The antibody described here covers a surface on the ribonuclease P protein component from Peptoniphilus, a small protein that helps an RNA enzyme mature transfer RNA. That surface joins the very start of the target chain, a short stretch ending in a proline-containing loop, a helix end with the loop after it, and the C-terminal tail. It mixes charged side chains of both signs with exposed greasy ones.

Target sequence: MQEILKKDRDFQKVYKKKNVTGNRVFTMFLNKNNLPTTRVGFVITKKFGNAVTRNKFKRRLRMILRDYDLKPGYDVVLILKKDKSYIDYSELKRSFEHVLRKKGLI

The binder is an antibody Fv, with a heavy chain (HC) and a light chain (LC), each numbered sequentially from its first residue.

Starting binder, HC then LC: VH: QVQLVQSGAEVKKPGASVKVSCKASGYTFTFRDANWVRQAPGQGLEWMGLIIPDNGYTNYAQKLQGRVTMTTDTSTSTAYMELRSLRSDDTAVYYCARRGTLRGLAYWGQGTLVTVSS VL: DIQMTQSPSSLSASVGDRVTITCKASQNIDYRLGWYQQKPGKAPKRLIYSADGLGSGVPSRFSGSGSGTEFTLTISNLQPEDFATYYCQQDLGTTWTFGQGTKLEIK

A model of the two together, with the target as the first chain:
């Protein structure tokens, strides 16, 4: 069971812990939240692309997340690297899986 | 290769307790919940509850509150389900199951028959 | 608890047929619905996750659809190995529930 992380202060709490990993596509921060659920936030900066492109990738990431059961008890922030707007859905999905596996969230 | 191997069949009298084990292999035990599902003879599946080994969270079916305890031993990668004050209608096959990377109960133990009779 | 009601309780069909099994939730569960197959003496097997996602190693003749409160499992081109009992299961609530099952028998 997981939810979308929405509040800016919750994002800042995750960054503060400096528990970070990454791959070619994502930087990922995570922090234990002591909740029965994991909350996921996506960050796509203006350097990634225009608003149309950013909304396209945000929608893709939410569709990808829908099908996964993440290990409960974490707040997770996934940041798309700025030079990756060329990647397709399949590569985005594989990279999503890969970065989450590095920390055992899936 | 994910595997869930359960303890053997048991015969119990009404009023007794039973503790079924489920030994996990092929994954990091603390990364996934352990679910228990039972099935009475000729009947459908009944979800009993889950335990999250990482933090000890449990969530039990309302019908079983007060009679069931789920625990884990992370040093042996083993989940346990104990059902107390057994009645004849607790006769069932008891399964442990684990959620997959994708949603749903993707991995199941072989089942443990528990028979409750006088 | 969220109650799951399957229909029909049983049905008979022939090899090659197309069959449909329906599952209704007592409240909106969005896409949080799985389908499971069980053969006698065996553990259940996950067929469908998230209402419409095909499980690993599951033949493409199985498909799921629906959202909210009504869901459908469709089996096309029935094979001899498909005669089994099918269960839906919701995973939205704090407690999970299975439907009562649908037995699919050879005609």
């Amino acid at each position: 069971m997981q939810e979308i992380l929405k509040k800016d202060r919750d994002f800042q709490k995750v960054y503060k812990k400096k528990n970070v990993t990454g791959n070619r596509v994502f930087t990922m921060f995570l922090n234990k939240n002591n909740l029965p659920t994991t909350r996921v936030g996506f960050v796509i900066t203006k350097k990634f692309g225009n608003a149309v492109t950013r909304n396209k990738f945000k929608r893709r990431l939410r569709m990808i997340l829908r099908d996964y059961d993440l290990k409960p008890g974490y707040d997770v922030v996934l940041i798309l690297k700025k030079d990756k707007s060329y990647i397709d859905y399949s590569e985005l999905k594989r990279s999503f899986e890969h970065v989450l596996r590095k920390k055992g969230l899936i | 290769q994910v595997q869930l191997v359960q303890s053997g069949a048991e015969v119990k009298k009404p009023g007794a307790s039973v503790k079924v084990s489920c030994k996990a292999s092929g994954y990091t035990f603390t990364f996934r919940d352990a679910n228990w599902v039972r099935q009475a003879p000729g009947q459908g599946l009944e979800w009993m509850g889950l335990i999250i080994p990482d933090n000890g969270y449990t969530n039990y079916a309302q019908k079983l509150q007060g009679r069931v305890t789920m625990t884990t031993d992370t040093s042996t990668s083993t989940a346990y389900m104990e059902l107390r004050s057994l009645r004849s209608d607790d006769t069932a096959v008891y399964y442990c199951a684990r959620r997959g990377t994708l949603r749903g109960l993707a991995y199941w133990g072989q089942g443990t028959l528990v028979t409750v009779s006088s | 608890d969220i109650q799951m009601t399957q229909s029909p309780s049983s049905l008979s069909a022939s090899v090659g047929d197309r069959v449909t099994i329906t599952c209704k939730a007592s409240q909106n569960i969005d896409y949080r619905l799985g389908w499971y197959q069980q053969k006698p003496g065996k553990a259940p097997k996950r067929l469908i996750y998230s209402a419409d996602g095909l499980g690993s190693g599951v033949p493409s003749r199985f498909s799921g659809s629906g959202s909210g409160t009504e869901f459908t499992l469709t089996i096309s081109n029935l094979q001899p190995e498909d005669f089994a009992t099918y269960y839906c299961q919701q995973d939205l609530g704090t407690t999970w529930t299975f439907g009562q099952g649908t037995k699919l028998e050879i005609k």

Every structure here is a computed model, and each reported effect on binding comes from a computed interface score, not from an experiment.

In the starting model, CDR-H3 of the HC ran along target residues Arg66 to Asp69. HC Arg99 and Arg103 formed salt bridges with target Asp69, and the backbones of HC Thr101 and Arg103 hydrogen-bonded to those of target Asp69 and Asp67. HC Asp54 paired with target Lys71, HC Ile52 and Tyr57 met target Pro72 and Pro36, and LC Asp52 paired with target Arg66. Each step below was compared with the working design, meaning the best-scoring version so far.

Step 1 combined two HC mutations, Phe31Leu in CDR-H1 and Leu105Phe in CDR-H3. The pair was predicted to bind more tightly than the starting design, and both were kept. Phe31 had rested against target Lys71 and Gly104; Leu31 kept Lys71 and reached target Ile106. Residue 105 had no lasting target contact before or after. HC Ile52 also gained target Pro36, and HC Asp54 gained a salt bridge with target Lys32. A compact aliphatic side chain may suit Ile106, but the two mutations were not separated here.

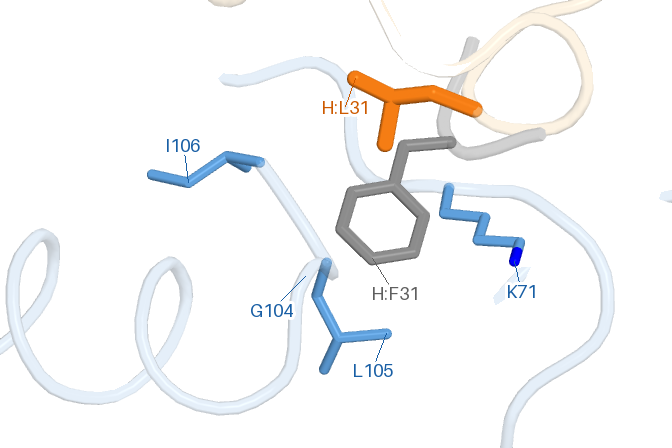
HC Phe31Leu beside target Lys71, Gly104, Leu105 and Ile106, with the old side chain gray, the new one orange and the target residues blue. The close-ups each come from a single predicted structure, whose polar contacts are dashed; the text follows the consensus of the predictions, so the two can differ.

Step 2 was HC Ile52Leu, in CDR-H2. It scored far below the working design, which stayed unchanged. Ile52 had sat against target Pro36 and Pro72, while the model could not place the leucine variant reliably. Since leucine is just as greasy and about the same size, the likelier issue is side-chain shape, though without a dependable model this remains tentative.

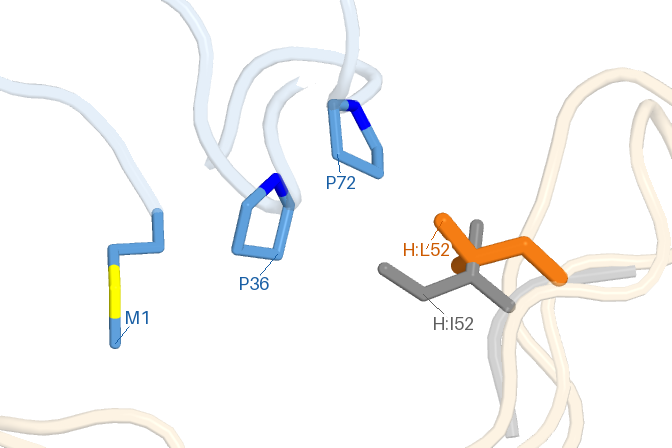
HC Ile52Leu near target Met1, Pro36 and Pro72.

Step 3 was HC Arg103Asn, in CDR-H3. The mutation was computed to be strongly unfavorable and was dropped. In the working design, Arg103 lay against target Asp67 and shared a backbone-to-backbone hydrogen bond with it. The asparagine variant had no trustworthy placement, so its contacts cannot be compared. Asparagine is shorter and uncharged, and it plausibly gives up attraction to the acidic residues here.

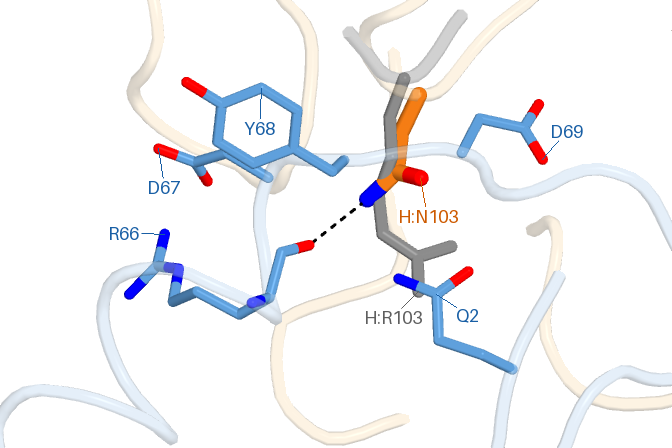
HC Arg103Asn near target Gln2, Arg66, Asp67, Tyr68 and Asp69.

Step 4 moved to the light chain with LC Arg32Ala, in CDR-L1. By the model, it was about as likely to bind as the working design, and it was not carried forward. Arg32 had made only a glancing contact with target Gln2, and Ala32 made no lasting one. So little contact was at stake that a near-neutral result is unsurprising.

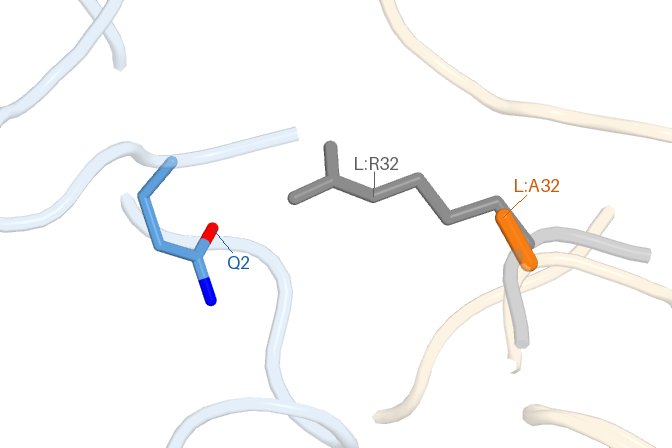
LC Arg32Ala near target Gln2.

Step 5 paired two CDR-H3 mutations, HC Arg99Gly and HC Arg103His. Together they were predicted to bind much more weakly, and neither was kept. Arg99 had touched target Met1 and Asp69 and formed a salt bridge with Asp69; Arg103 had held target Asp67 through its backbone and by contact. The variant could not be modelled with confidence. Removing one long, positively charged side chain and shortening another probably hurts beside these acids, but the pair does not show which change cost more.

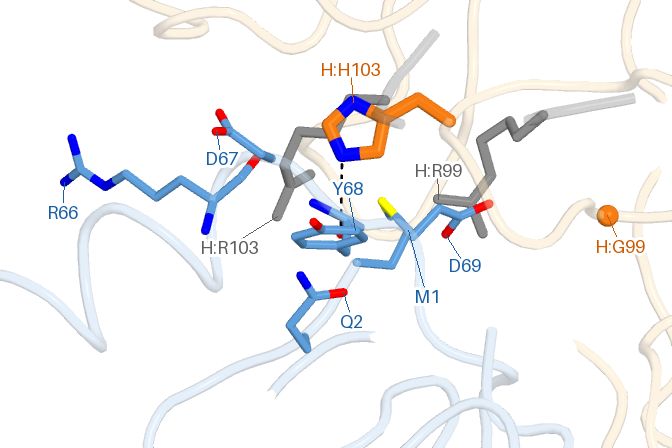
HC Arg99Gly and Arg103His near target Met1, Gln2, Arg66, Asp67, Tyr68 and Asp69.

Step 6 returned to CDR-H2 with HC Ile52Phe. It scored below the working design, and isoleucine remained. Phe52 still met target Pro72 but lost Pro36. Around it, HC Leu31 lost its contacts with target Lys71 and Ile106, and HC Asp54 lost its salt bridge with target Lys32. The larger, flat ring may fit this proline pocket less well and disturb its neighbors.

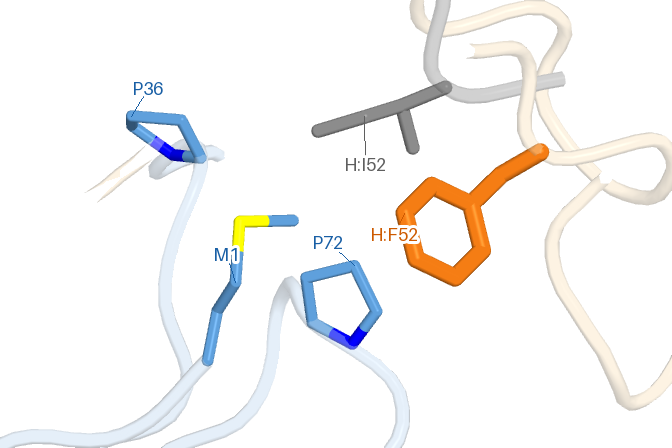
HC Ile52Phe near target Met1, Pro36 and Pro72.

Step 7 was HC Asp33Leu, in CDR-H1. The variant was less likely to bind, by the model, and Asp33 stayed. Asp33 had no lasting target contact, whereas Leu33 lay against target Met1 and Pro72, and LC Thr94 newly met Pro36. Against those gains, HC Leu31 lost target Ile106 and LC Ser50 lost its hydrogen bond to target Asp67. The added bulk may have cost more nearby than it earned.

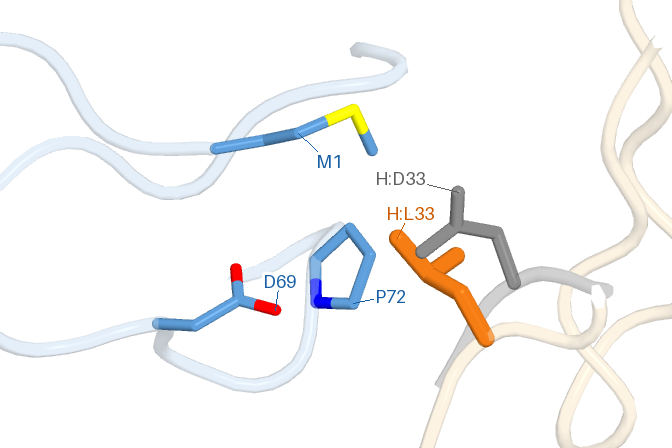
HC Asp33Leu near target Met1, Asp69 and Pro72.

Step 8 was LC Tyr49Asn, at a framework position beside CDR-L2. It was computed to be highly unfavorable, so the working design did not change. Tyr49 had rested against target Asp67, and the asparagine variant could not be placed reliably. Asparagine lacks the broad aromatic ring that covered this spot, which is a plausible reason for the loss.

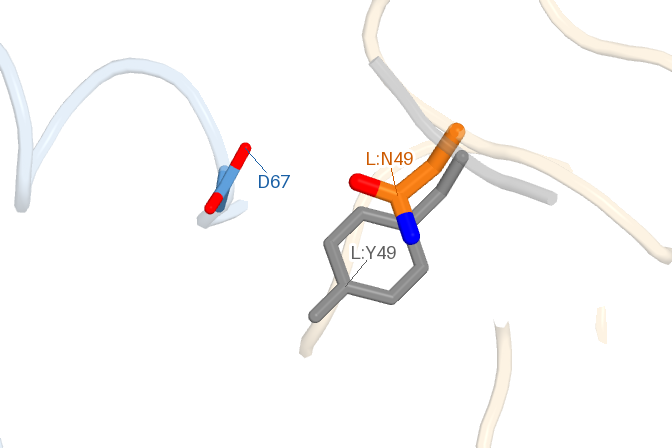
LC Tyr49Asn near target Asp67.

Step 9 was HC Arg32Lys, in CDR-H1. It scored above the working design and was carried forward. The Arg32 side chain had hydrogen-bonded to the backbone of target Asp69. Lys32 kept that bond and added a salt bridge with Asp69, while LC Thr94 gained contact with target Pro36. Both side chains are positively charged, so the benefit seems to lie in how lysine settles against the acid rather than in charge alone.

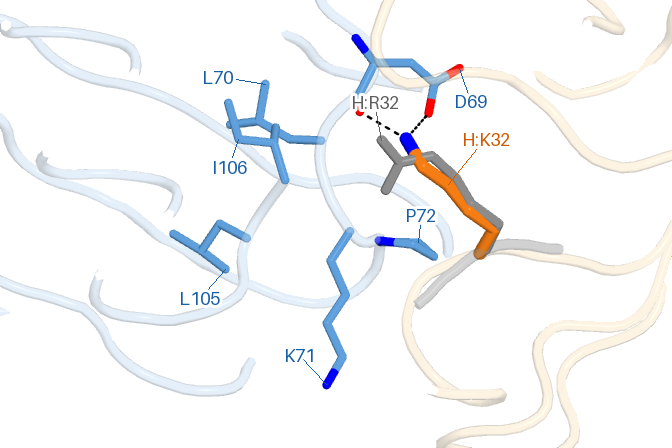
HC Arg32Lys near target Asp69, Leu70, Lys71, Pro72, Leu105 and Ile106.

Step 10 combined HC Asp33Met in CDR-H1 with HC Thr101Phe in CDR-H3. The double variant was predicted to bind far more weakly, and both mutations were discarded. Asp33 had only grazed target Met1. Thr101 had more to lose: it lay against target Tyr68 and Ile106, and its backbone hydrogen-bonded to that of target Asp69. No dependable model of the variant emerged. Phenylalanine is much larger than threonine and may not fit there, but the two effects cannot be separated.

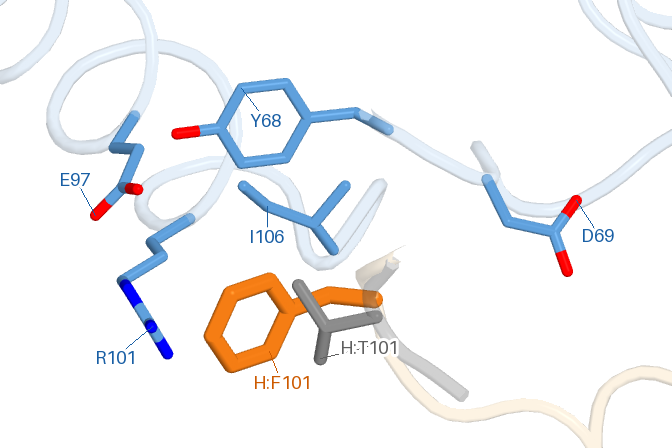
HC Thr101Phe near target Tyr68, Asp69, Glu97, Arg101 and Ile106.

Step 11 was HC Arg103Tyr, in CDR-H3. By the model, this variant was much less likely to bind, and arginine was retained. Arg103 still met target Asp67 through side-by-side contact and a backbone-to-backbone hydrogen bond, whereas the tyrosine variant had no reliable placement. Tyrosine offers size but no positive charge, which may be what the acidic surroundings call for.

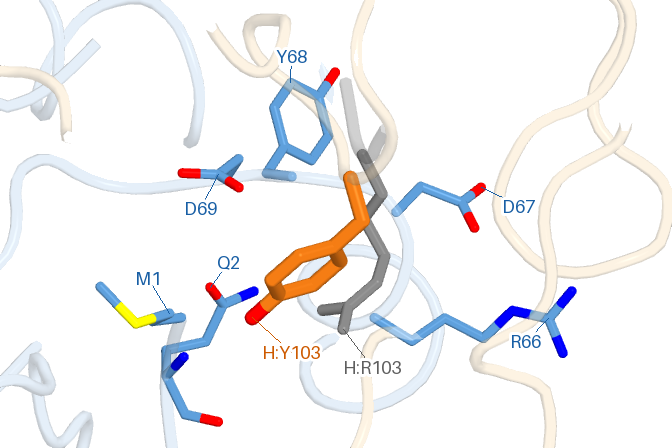
HC Arg103Tyr, laid onto the earlier design's pose, near target Met1, Gln2, Arg66, Asp67, Tyr68 and Asp69.

Step 12 was HC Asp33Thr, in CDR-H1. The mutation was computed to be favorable and joined the working design. Asp33 had just brushed target Met1, while Thr33 settled against it. Threonine is small and uncharged, and probably a better neighbor than aspartate for a greasy methionine.

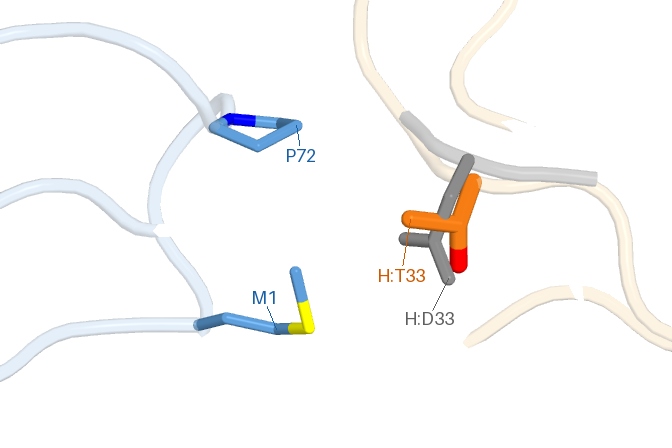
HC Asp33Thr near target Met1 and Pro72.

Step 13 combined HC Leu102Pro in CDR-H3 with LC Trp96Tyr in CDR-L3. The combination scored far below the working design and went no further. Leu102 had met target Asp67 and Tyr68, and Pro102 kept only Asp67; LC Trp96 had covered target Met1, and Tyr96 did not. The backbone hydrogen bonds from HC Thr101 and Arg103 to target Asp69 and Asp67 disappeared, as did the contact between HC Leu31 and target Ile106. A new salt bridge from HC Arg103 to target Glu3 did not make up for this. Proline's rigid backbone may have disrupted the loop, though LC Trp96Tyr could share the blame.

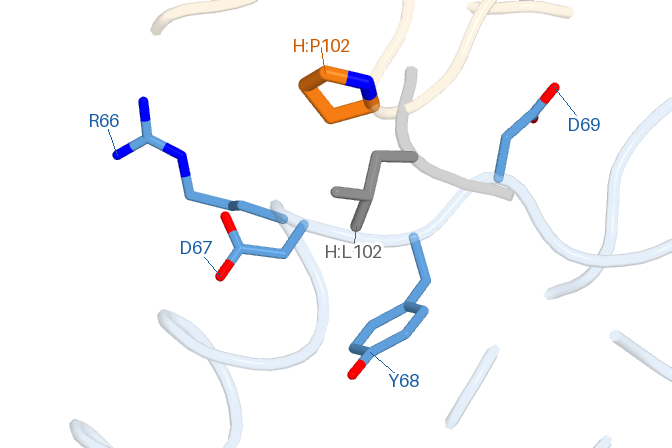
HC Leu102Pro near target Arg66, Asp67, Tyr68 and Asp69.

Step 14 was HC Arg99Gly, alone this time. It was predicted to bind much more weakly, and Arg99 stayed. The salt bridge and contact with target Asp69 vanished, and the whole binder shifted on the target. HC Leu31 lost target Ile106, and HC Thr101 lost target Tyr68 and its backbone-to-backbone bond with Asp69. New contacts appeared, including HC Leu102 against target Gln2, without rescuing the score. Glycine has no side chain with which to fill the space, a likely cause.

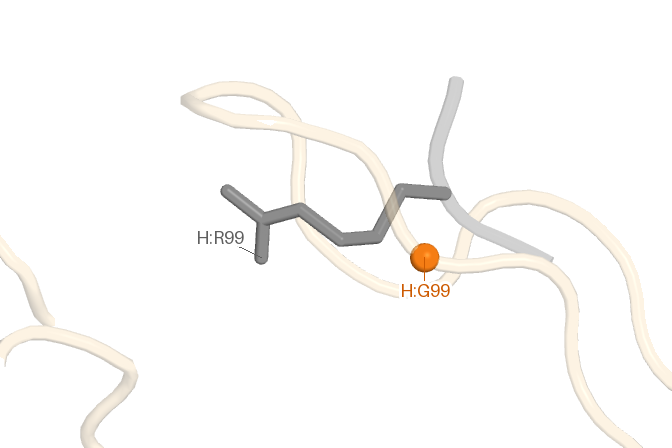
HC Arg99Gly, with the old binder laid onto the new pose and no target residue close enough to be drawn.

Step 15 paired HC Thr30Phe in CDR-H1 with HC Thr101Gly in CDR-H3. The pair was computed to be strongly unfavorable, leaving the working design in place. Residue 30 only skimmed target Lys71 in either form. Gly101 kept the backbone bond to target Asp69 but lost contact with Tyr68 and Ile106. HC Lys32 also gave up its hydrogen bond and salt bridge with Asp69, turning toward Ile106. Losing the threonine side chain plausibly weakened the site, but Thr30Phe was not tested separately.

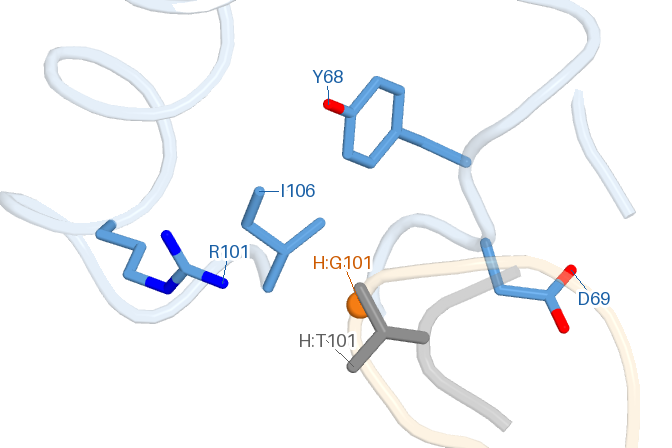
HC Thr101Gly near target Tyr68, Asp69, Arg101 and Ile106.

Step 16 was HC Gly100Gln, in CDR-H3. The variant scored far below the working design and was rejected. Gly100 had made only slight contact with target Asp69, and the glutamine variant could not be placed with confidence. The small contact does not explain so large a drop; one possibility is that this tight spot has no room for a long side chain.

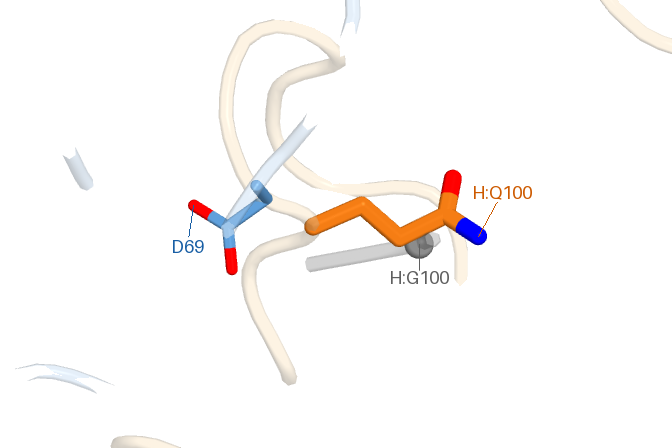
HC Gly100Gln, laid onto the earlier design's pose, near target Asp69.

Step 17 was HC Leu31Phe, which restored the starting residue in CDR-H1. It was less likely to bind, by the model, so leucine stayed. Phe31 kept target Lys71 but exchanged Ile106 for Gly104, reversing the contact change seen in step 1. This isolates position 31 and supports a contribution from leucine to that earlier gain, probably through its greasy contact with Ile106.

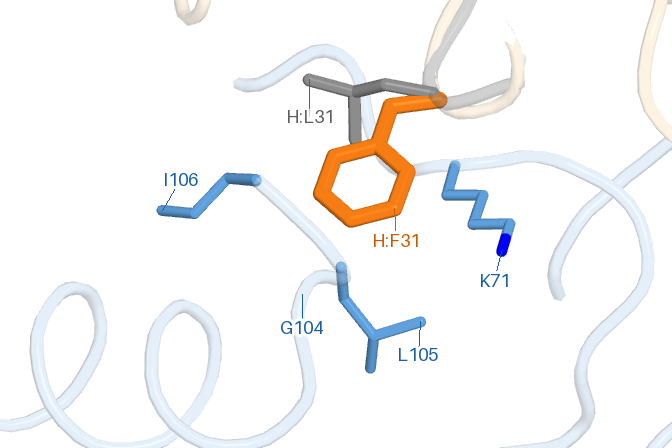
HC Leu31Phe near target Lys71, Gly104, Leu105 and Ile106.

Step 18 was HC Arg99Gln, in CDR-H3. It was predicted to bind about as tightly as the working design, and arginine was kept. Gln99 lost the salt bridge with target Asp69 but still lay against it, and the HC Arg103 side chain gained a hydrogen bond to the backbone of target Arg66. A long polar side chain can apparently stand in for the charged one here.

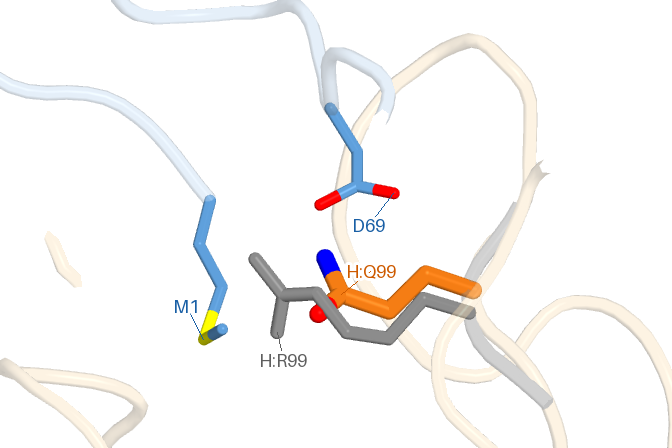
HC Arg99Gln near target Met1 and Asp69.

The best design overall was therefore the version reached at step 12, carrying HC Phe31Leu, Arg32Lys, Asp33Thr and Leu105Phe. It was predicted to bind far more tightly than the starting design, with moderate confidence in its modelled interface.

Best design, HC then LC: VH: QVQLVQSGAEVKKPGASVKVSCKASGYTFTLKTANWVRQAPGQGLEWMGLIIPDNGYTNYAQKLQGRVTMTTDTSTSTAYMELRSLRSDDTAVYYCARRGTLRGFAYWGQGTLVTVSS VL: DIQMTQSPSSLSASVGDRVTITCKASQNIDYRLGWYQQKPGKAPKRLIYSADGLGSGVPSRFSGSGSGTEFTLTISNLQPEDFATYYCQQDLGTTWTFGQGTKLEIK

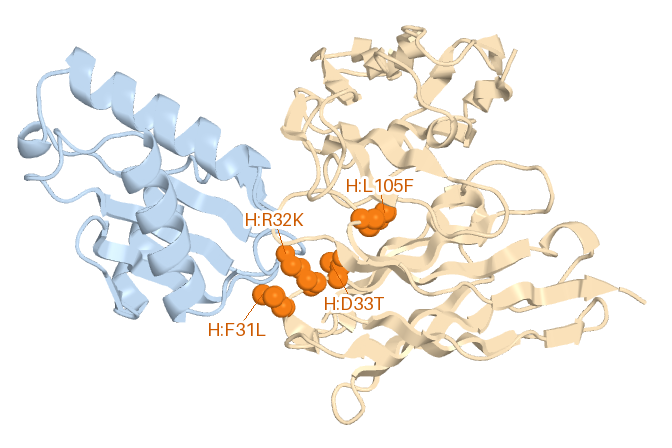
The whole final complex, with the target pale blue, the binder pale orange and the side chains that differ from the start shown as orange spheres.

For this target, the predictions favor a binder that holds the acidic Asp67 to Asp69 stretch with CDR-H3 and fits small greasy side chains around it. At HC position 103 they favor arginine: asparagine and tyrosine each brought large predicted losses, as did histidine alongside Arg99Gly. Position 99 needs a long polar side chain but not necessarily a charge, since glutamine matched arginine while glycine failed. Position 100 favors glycine over glutamine. Threonine at 101 and leucine at 102 look worth keeping, although their replacements were tried only in pairs.

In CDR-H1, the predictions favor leucine over phenylalanine at 31, near target Ile106, lysine over arginine at 32, facing Asp69, and a small neutral threonine at 33, beside Met1. Leucine at 33 touched more of the target yet scored worse in an earlier background, so added contact is no guarantee of a gain. In CDR-H2, isoleucine at 52 suits Pro36 and Pro72 better than either leucine or phenylalanine.

On the light chain, the aromatic Tyr49 against target Asp67 appears important, at least compared with asparagine. Trp96 contacts Met1, but its value was not isolated, while Arg32 appears free to change. Phe105 on the HC arrived with Leu31 and was never tested alone, so its share of the gain is unknown. What the predictions most clearly warn against is stripping or shortening the arginines of CDR-H3, crowding its glycine, and assuming that one greasy side chain can replace another.